Q: What is the target?

A: FliT, a flagellar protein from Clostridium, or possibly one domain of it. The structures here are computed, and every verdict on binding is a prediction drawn from a modelled interface, not a measurement.

Q: Here is its sequence: MNELRESLVKFNKLTLKIINNIKEGNIDSIDSLMDDRQEIINLIESIDYSKEEFIEICTELKIIENNNELEKMIKNKKEELRNEIGELKVTRKANSGYNHRNSNGLIFSKKI

And here is the starting nanobody: EVQLVESGGGLVQAGGSLRLSCVASGITVRDNALAWYRQPPGNERDWVATIYLDNISYADSVKGRFTVSRDNAKNTLYLQMNSLEPEDTATYYCWDADDSIWGQGTLVTVSS

Predicted structure:
């Protein structure tokens, strides 16, 4: 029984399901699906496998391509929402307390 | 309860063709990630193919010879096997990735 392949099939299915839901505008289940995907990642991390076997299966299932598409879609959706909320009325409020040109200093990651 | 029942196995000569069926209940073949696996006599189960939505992947050993399809009205997954070789001799299993459920399997024997 190939536990790695079975887990990667489940991972890829969840990725594709999230992509499909985003394309259809069905956002209600995305958080739970992302949690399920993370549980599979945690399981995969506990499995003993070679790097070569992992790469082979990912190539067969096109996992990297699908994951990259999902990441892009999530980034685009976050950007879309931020632009709609943050820029609609806030432009005039941004003159104080917010980023003054190229400052990445708001909400700094100093507690990293 | 999720149940998968394979059928269509039998004895076939090398170069021949055979179509396997997997009838599902408790899930739909339209909405679930499904796979075909095979277990050669005395060996571990090997992955054959996976299908979810429009995404279908095949093991290199069967590409171009085997085709997966679905009939949503009959809730049935198919595996069309062409150009069969003695090395394709195995018990073939349908697998539901979402529930980690296996069918009972159907035996395919390919003679020279």
């Amino acid at each position: 029984m190939n536990e790695l392949r079975e887990s990667l099939v489940k991972f890829n299915k969840l990725t594709l399901k999230i992509i499909n839901n985003i394309k259809e505008g069905n956002i209600d289940s995305i958080d739970s699906l992302m949690d399920d995907r993370q549980e599979i990642i945690n399981l995969i991390e506990s499995i003993d496998y070679s790097k070569e076997e992992f790469i082979e299966i990912c190539t067969e299932l096109k996992i990297i391509e699908n994951n990259n598409e999902l990441e892009k879609m999530i980034k685009n959706k976050k950007e879309e929402l931020r632009n709609e909320i943050g820029e609609l009325k806030v432009t005039r409020k941004a003159n104080s307390g917010y980023n003054h040109r190229n400052s990445n200093g708001l909400i700094f990651s100093k507690k990293i | 309860e999720v149940q998968l029942v394979e059928s269509g196995g039998g004895l076939v000569q090398a170069g021949g063709s055979l179509r396997l069926s997997c009838v599902a209940s408790g899930i739909t073949v339209r909405d679930n990630a499904l796979a075909w696996y095979r277990q050669p006599p005395g060996n571990e189960r090997d992955w054959v193919a996976t299908i979810y939505l429009d995404n279908i992947s095949y093991a290199d050993s069967v590409k171009g010879r085997f085709t997966v399809s679905r009939d949503n009205a009959k809730n049935t997954l198919y595996l069309q096997m062409n150009s069969l070789e003695p090395e394709d001799t195995a018990t073939y299993y349908c697998w539901d990735a979402d529930d980690s459920i296996w069918g009972q399997g159907t035996l395919v024997t390919v003679s020279s």

Where do they meet?

A: On a mostly helical target surface running from R5 to N20, with E60 and L61 alongside. It mixes charged residues with hydrophobic ones such as V9 and L16. Numbering is sequential along each chain, not by an antibody scheme.

Q: The first step is D31E/S100Y. The binder's D31, in CDR1, grazes the target's K13, and S100, in CDR3, hydrogen-bonds to K10. What happens?

A: The calculation strongly disfavors the pair and finds no reliable pose. Added bulk may be responsible, but neither substitution can be singled out. The start remains the running best.

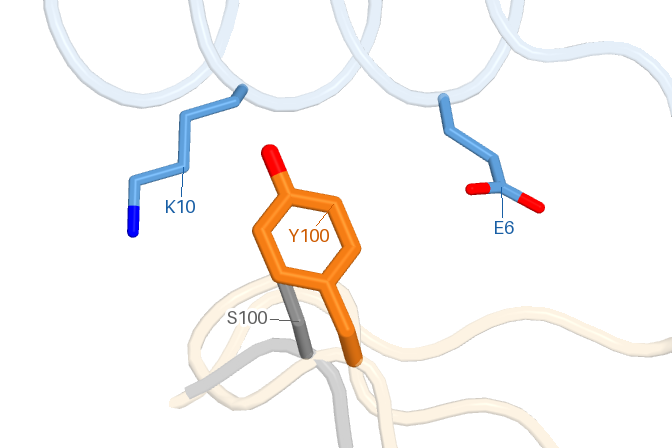
S100Y near target E6 and K10, with the old side chain gray, the new one orange and target residues blue. Here and below, any dashes link polar atoms that lie close in one sampled model; the text follows the consensus of the predictions, so the two can differ.

Q: What about N55Q in CDR2, where the asparagine rests against the target's L16?

A: The modelled interaction gets stronger, and this becomes the running best. Q55 keeps L16 and adds hydrogen bonds to the target's N12 and N66, although binder framework residue W102 loses touch with M1. The extra methylene probably brings the amide within reach of those partners.

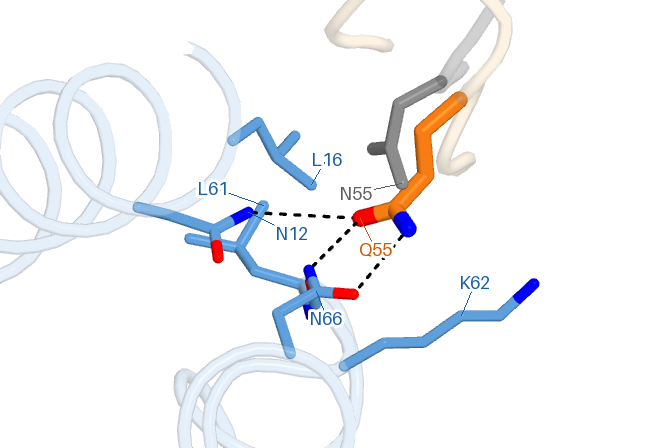
N55Q with target N12, L16 and N66.

Q: Next is Q55S/S100G, changing that glutamine and the serine bonded to target K10.

A: The modelled interaction weakens, so both are dropped. S55 only brushes L16, and G100 has no stable contact. The lost hydrogen bonds are a plausible cause, though each position's share is unknown.

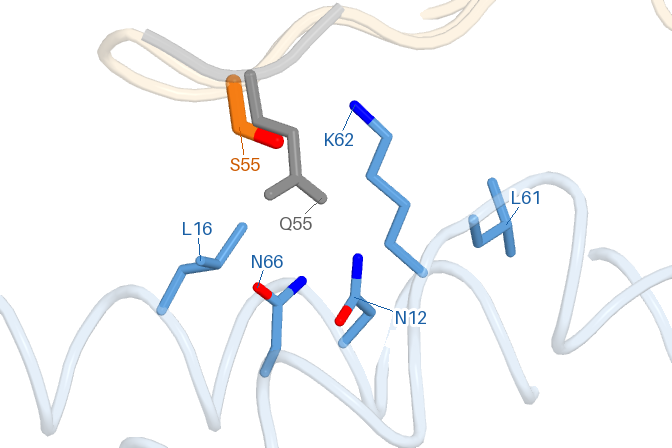
Q55S with target N12, L16 and N66.

Q: And Y52F/Q55P? Y52, in CDR2, lies against the target's K13, L16 and K17, while Q55 bonds to N12 and N66.

A: This is heavily disfavored by the calculation, with no dependable pose, and is discarded. Phenylalanine lacks the hydroxyl, while proline removes the amide and constrains the backbone. Either could matter.

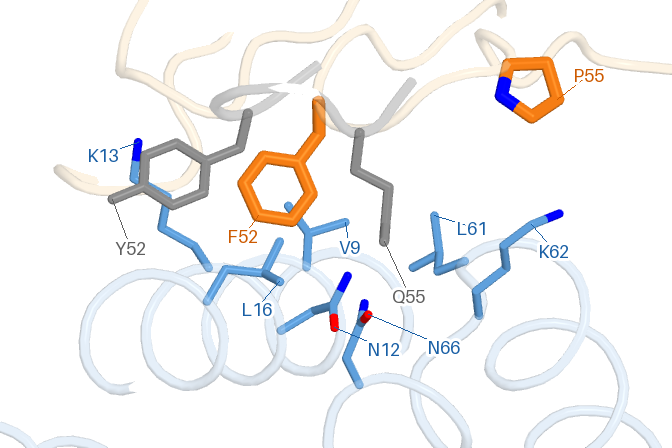
Y52F/Q55P with target N12, K13, L16 and N66.

Q: How does T50V/A97S fare? T50, in CDR2, lightly touches the target's V9 and L61, and A97, in CDR3, skims V9 and K10.

A: The modelled interaction becomes much stronger, and both join Q55 in the running best. Contacts explain little: V50 has the same faint ones, S97 adds a glancing touch on K13, and the binder's D98 stops packing against K13 while keeping its salt bridge. Valine may suit its hydrophobic neighbors better than threonine, but the credit belongs to the pair.

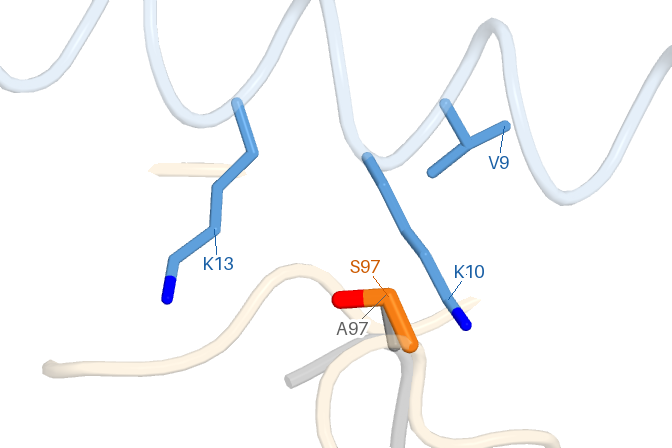
A97S with target V9, K10 and K13.

Q: Now S57D/S100Y. S57, in CDR2, hydrogen-bonds to the backbone of target E60 and leans on L61, while S100 bonds to K10.

A: A much weaker modelled interaction rules the pair out. D57 gains a salt bridge to K62 but loses the backbone bond, and Y100 both bonds to and packs against K10. Elsewhere, the binder's Y37 and Y52 gain hydrogen bonds to E6 and N12, while packing by A33 on K13, Y37 on R5 and Y52 on K17 disappears. That suggests a shifted fit whose new contacts do not repay the losses.

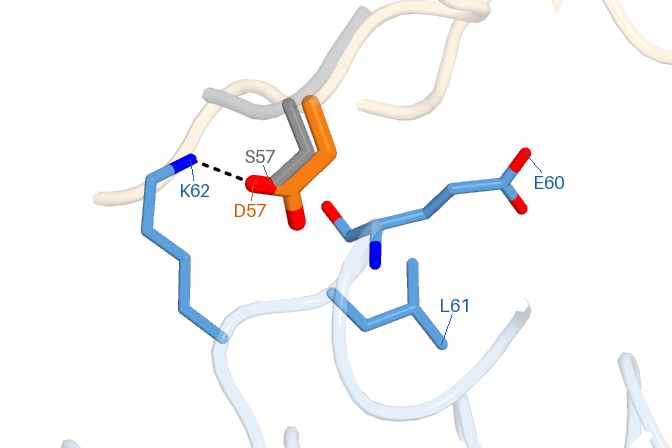
S57D with target E60, L61 and K62.

Q: What of A33V/Y52R? A33, in CDR1, sits against target K13, and Y52 spans K13, L16 and K17.

A: The calculation strongly disfavors them and cannot settle on a pose, so neither stays. Valine may crowd K13, and arginine would put positive charge beside the lysines.

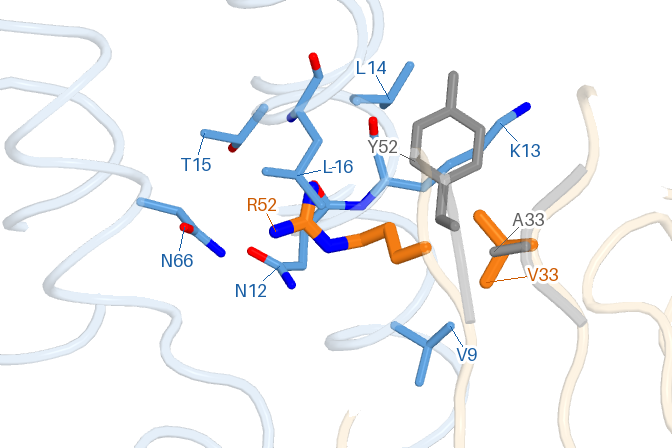
A33V/Y52R laid onto the earlier pose, with target N12, K13 and L16.

Q: Then N32L/S100T, where N32, in CDR1, just reaches target K13 and S100 bonds to K10?

A: The modelled interaction is far weaker, leaving the running best unchanged. L32 makes no lasting contact, and T100 merely grazes E6 and K10. Threonine's hydroxyl may be poorly placed, or leucine may disturb CDR1.

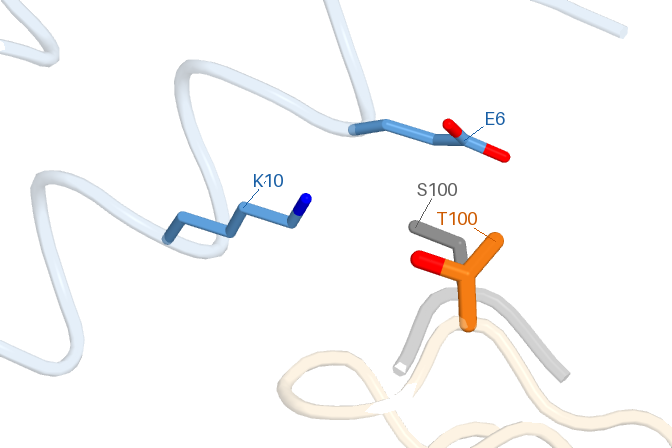
S100T with target E6 and K10.

Q: D98A/S100P alters CDR3 at the salt bridge to target K13 and the hydrogen bond to K10. What follows?

A: Both are dropped, being sharply disfavored by the calculation, and no trustworthy pose emerges. Neither new side chain can make its predecessor's polar contact, and proline may also reshape the loop.

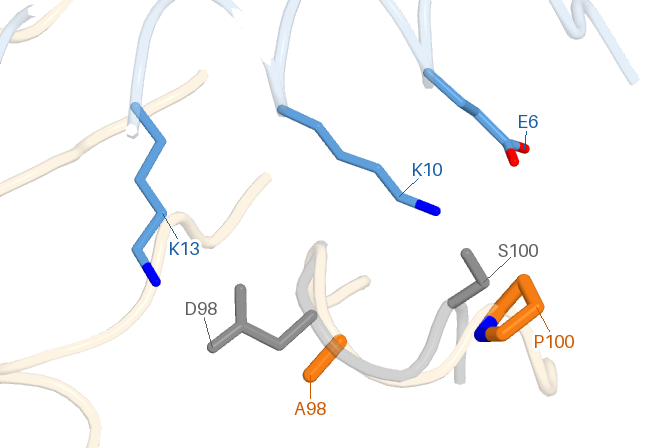
D98A/S100P laid onto the earlier pose, with target E6, K10 and K13.

Q: How about D31V/S57N? D31 grazes target K13, and S57 holds the E60 backbone and L61.

A: The modelled interaction weakens greatly, and the running best stands. V31 and N57 keep the same contacts, so these do not explain the result. Losing negative charge near K13 is one possibility.

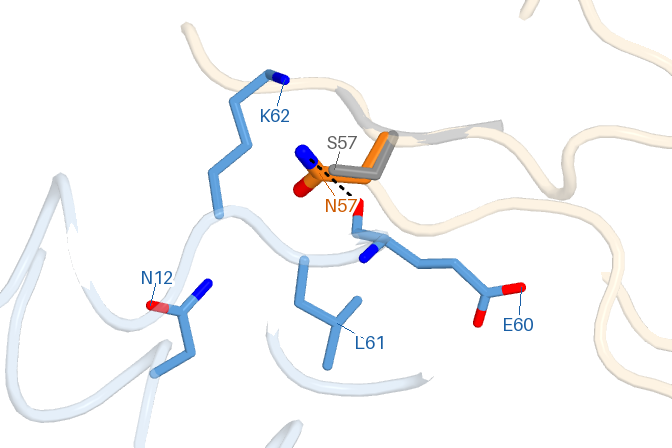
S57N with target E60, L61 and K62.

Q: And D31K/L53V? Besides D31 near target K13, this changes L53, which packs from CDR2 against L16 and N20.

A: The calculation disfavors the pair by a wide margin, so it is set aside. K31 still brushes K13, now with like charge, while V53 leaves L16 and scarcely reaches N20. Repulsion and lost packing could both contribute.

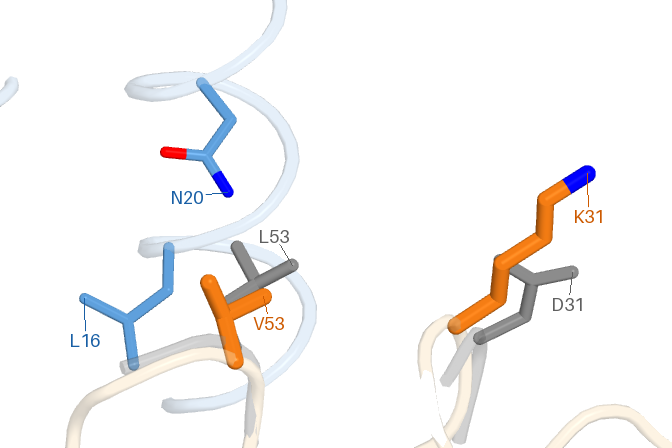
D31K/L53V, showing target L16 and N20.

Q: L53V/S57G changes the leucine on target L16 and N20, and the serine on E60 and L61. What is predicted?

A: A far weaker interaction, without a credible pose, so neither is kept. Both side chains shrink, which may remove support on either side of the CDR2 turn.

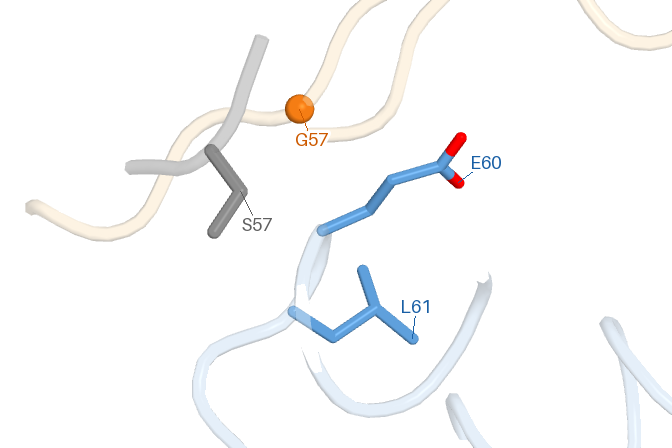
S57G with target E60 and L61.

Q: What about V50I/Y52R? V50 skims the target's V9 and L61, and Y52 covers K13, L16 and K17.

A: Strongly disfavored by the calculation, with no reliable pose, this pair is dropped too. Arginine among the lysines is again a suspect, but it never appears alone, and isoleucine adds bulk of its own.

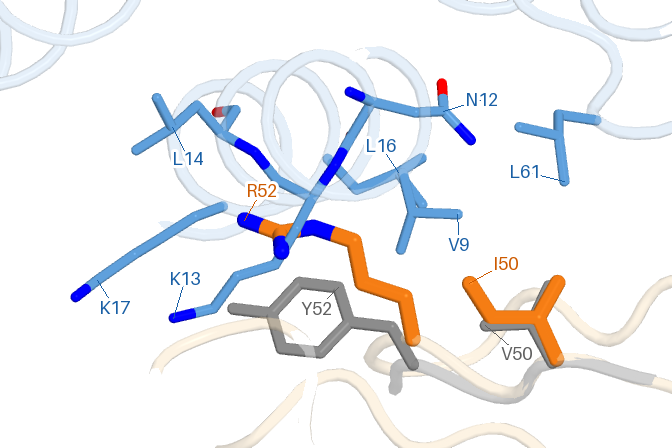
V50I/Y52R laid onto the earlier pose, with target V9, K13, L16 and K17.

Q: And V50Y by itself, at that light contact with target V9 and L61?

A: The modelled interaction gets much weaker, so valine stays. Y50 does pack against both residues, and the binder's D98 regains packing on K13. More contact is therefore no guarantee: the ring is probably too large to fit without strain.

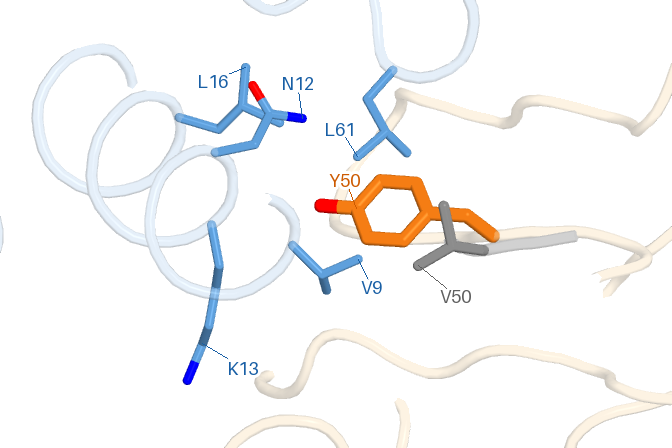
V50Y with target V9 and L61.

Q: What does D98A do alone, given the aspartate's salt bridge to target K13?

A: The calculation heavily disfavors it and yields no dependable pose, so D98 is retained. With nothing else changed, this suggests that pairing with K13 anchors the interface, although the aspartate might also shape CDR3.

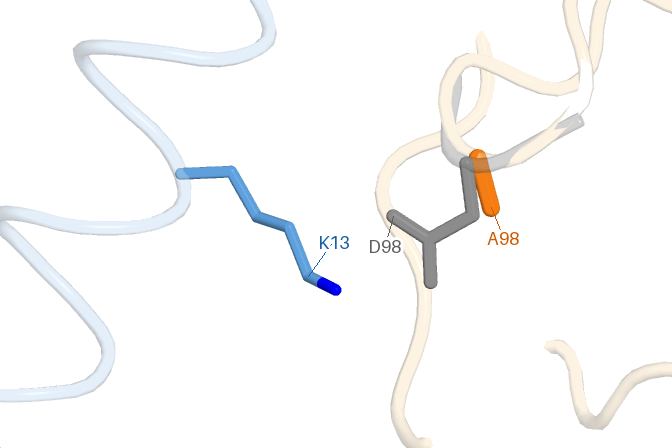
D98A laid onto the earlier pose, with target K13.

Q: Next, Q55V. In the running best, Q55 rests on target L16 and hydrogen-bonds to N66.

A: The modelled interaction falls off sharply, and glutamine stays. V55 keeps the L16 packing but cannot form the hydrogen bond. Taken with asparagine and serine, this suggests the position needs both reach and a polar tip.

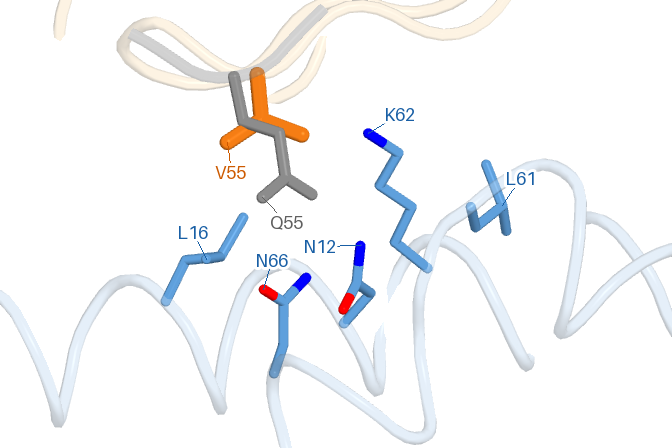
Q55V with target N12, L16 and N66.

Q: How does S57D/S100Q fare, replacing the serines bonded to the target's E60 backbone and K10?

A: It is far less favored by the calculation, has no convincing pose, and is discarded. Aspartate beside E60 may be repelled, and it cannot donate a hydrogen bond as serine does, but Q100 could share the blame.

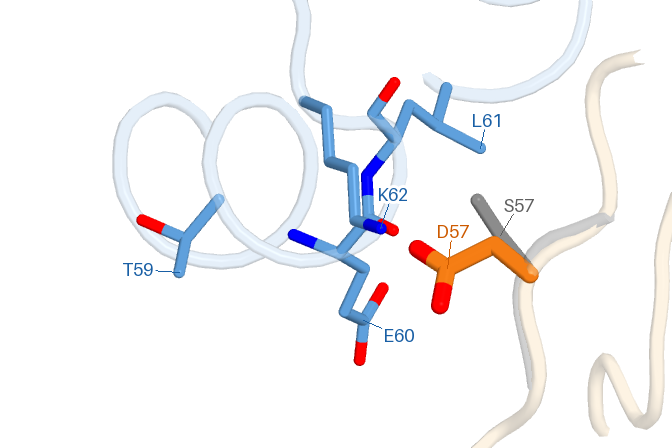
S57D laid onto the earlier pose, with target E60, L61 and K62.

Q: And W95Y/S97N in CDR3? W95 packs against the target's E6 and V9, while S97 lightly touches V9, K10 and K13.

A: The modelled interaction strengthens, making this the running best. Y95 packs against E6 and hydrogen-bonds to it, while N97 bonds to the E6 backbone and rests on V9. The binder's D98 packs on K13 again, though Y37 loses R5 and S100 loses its bond to K10. The new bonds to E6 probably outweigh those losses, but the substitutions cannot be credited separately.

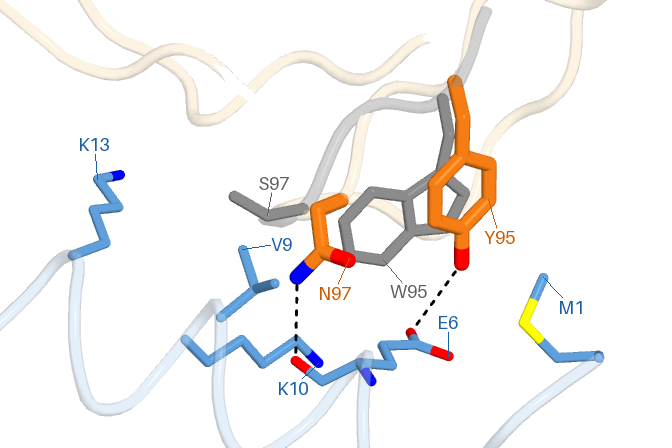
W95Y/S97N with target E6, V9, K10 and K13.

Q: Which design is best overall?

A: That one, carrying T50V/N55Q/W95Y/A97N relative to the start. Its modelled interaction is much stronger than the starting one, and its pose is confidently predicted.

Its sequence is: EVQLVESGGGLVQAGGSLRLSCVASGITVRDNALAWYRQPPGNERDWVAVIYLDQISYADSVKGRFTVSRDNAKNTLYLQMNSLEPEDTATYYCYDNDDSIWGQGTLVTVSS

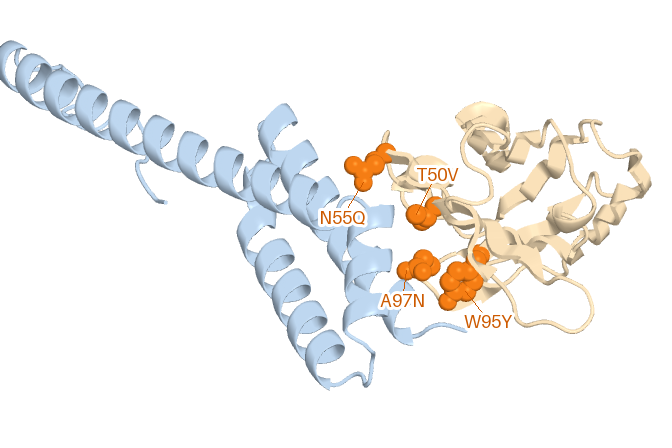
The whole final complex, with the target pale blue, the binder pale orange and side chains that differ from the start as orange spheres.

Q: So what does this target want from a binder?

A: The predictions favor an acidic partner for the target's K13, supplied by the binder's D98, and a long polar side chain at binder position 55 that lies on L16 and reaches N12 and N66. These have the clearest support, from single substitutions. Position 50 does best small and hydrophobic, near V9 and L61. Together, the hydrogen-bond donors Y95 and N97 suit the target's E6.

The predictions also favor keeping the binder's D31 and A33 by K13, aromatic Y52 across K13, L16 and K17, L53 against N20, and small, polar S57 at the E60 backbone, though these were only changed in pairs. Framework W47 lies on R5 and E60 but is never varied, and the best design does without the bond from S100 to K10.

Avoid a large ring at 50, a short or purely hydrophobic side chain at 55, and removing the charge at 98. More tentatively, avoid positive charge facing the target's lysines and negative charge beside its E60.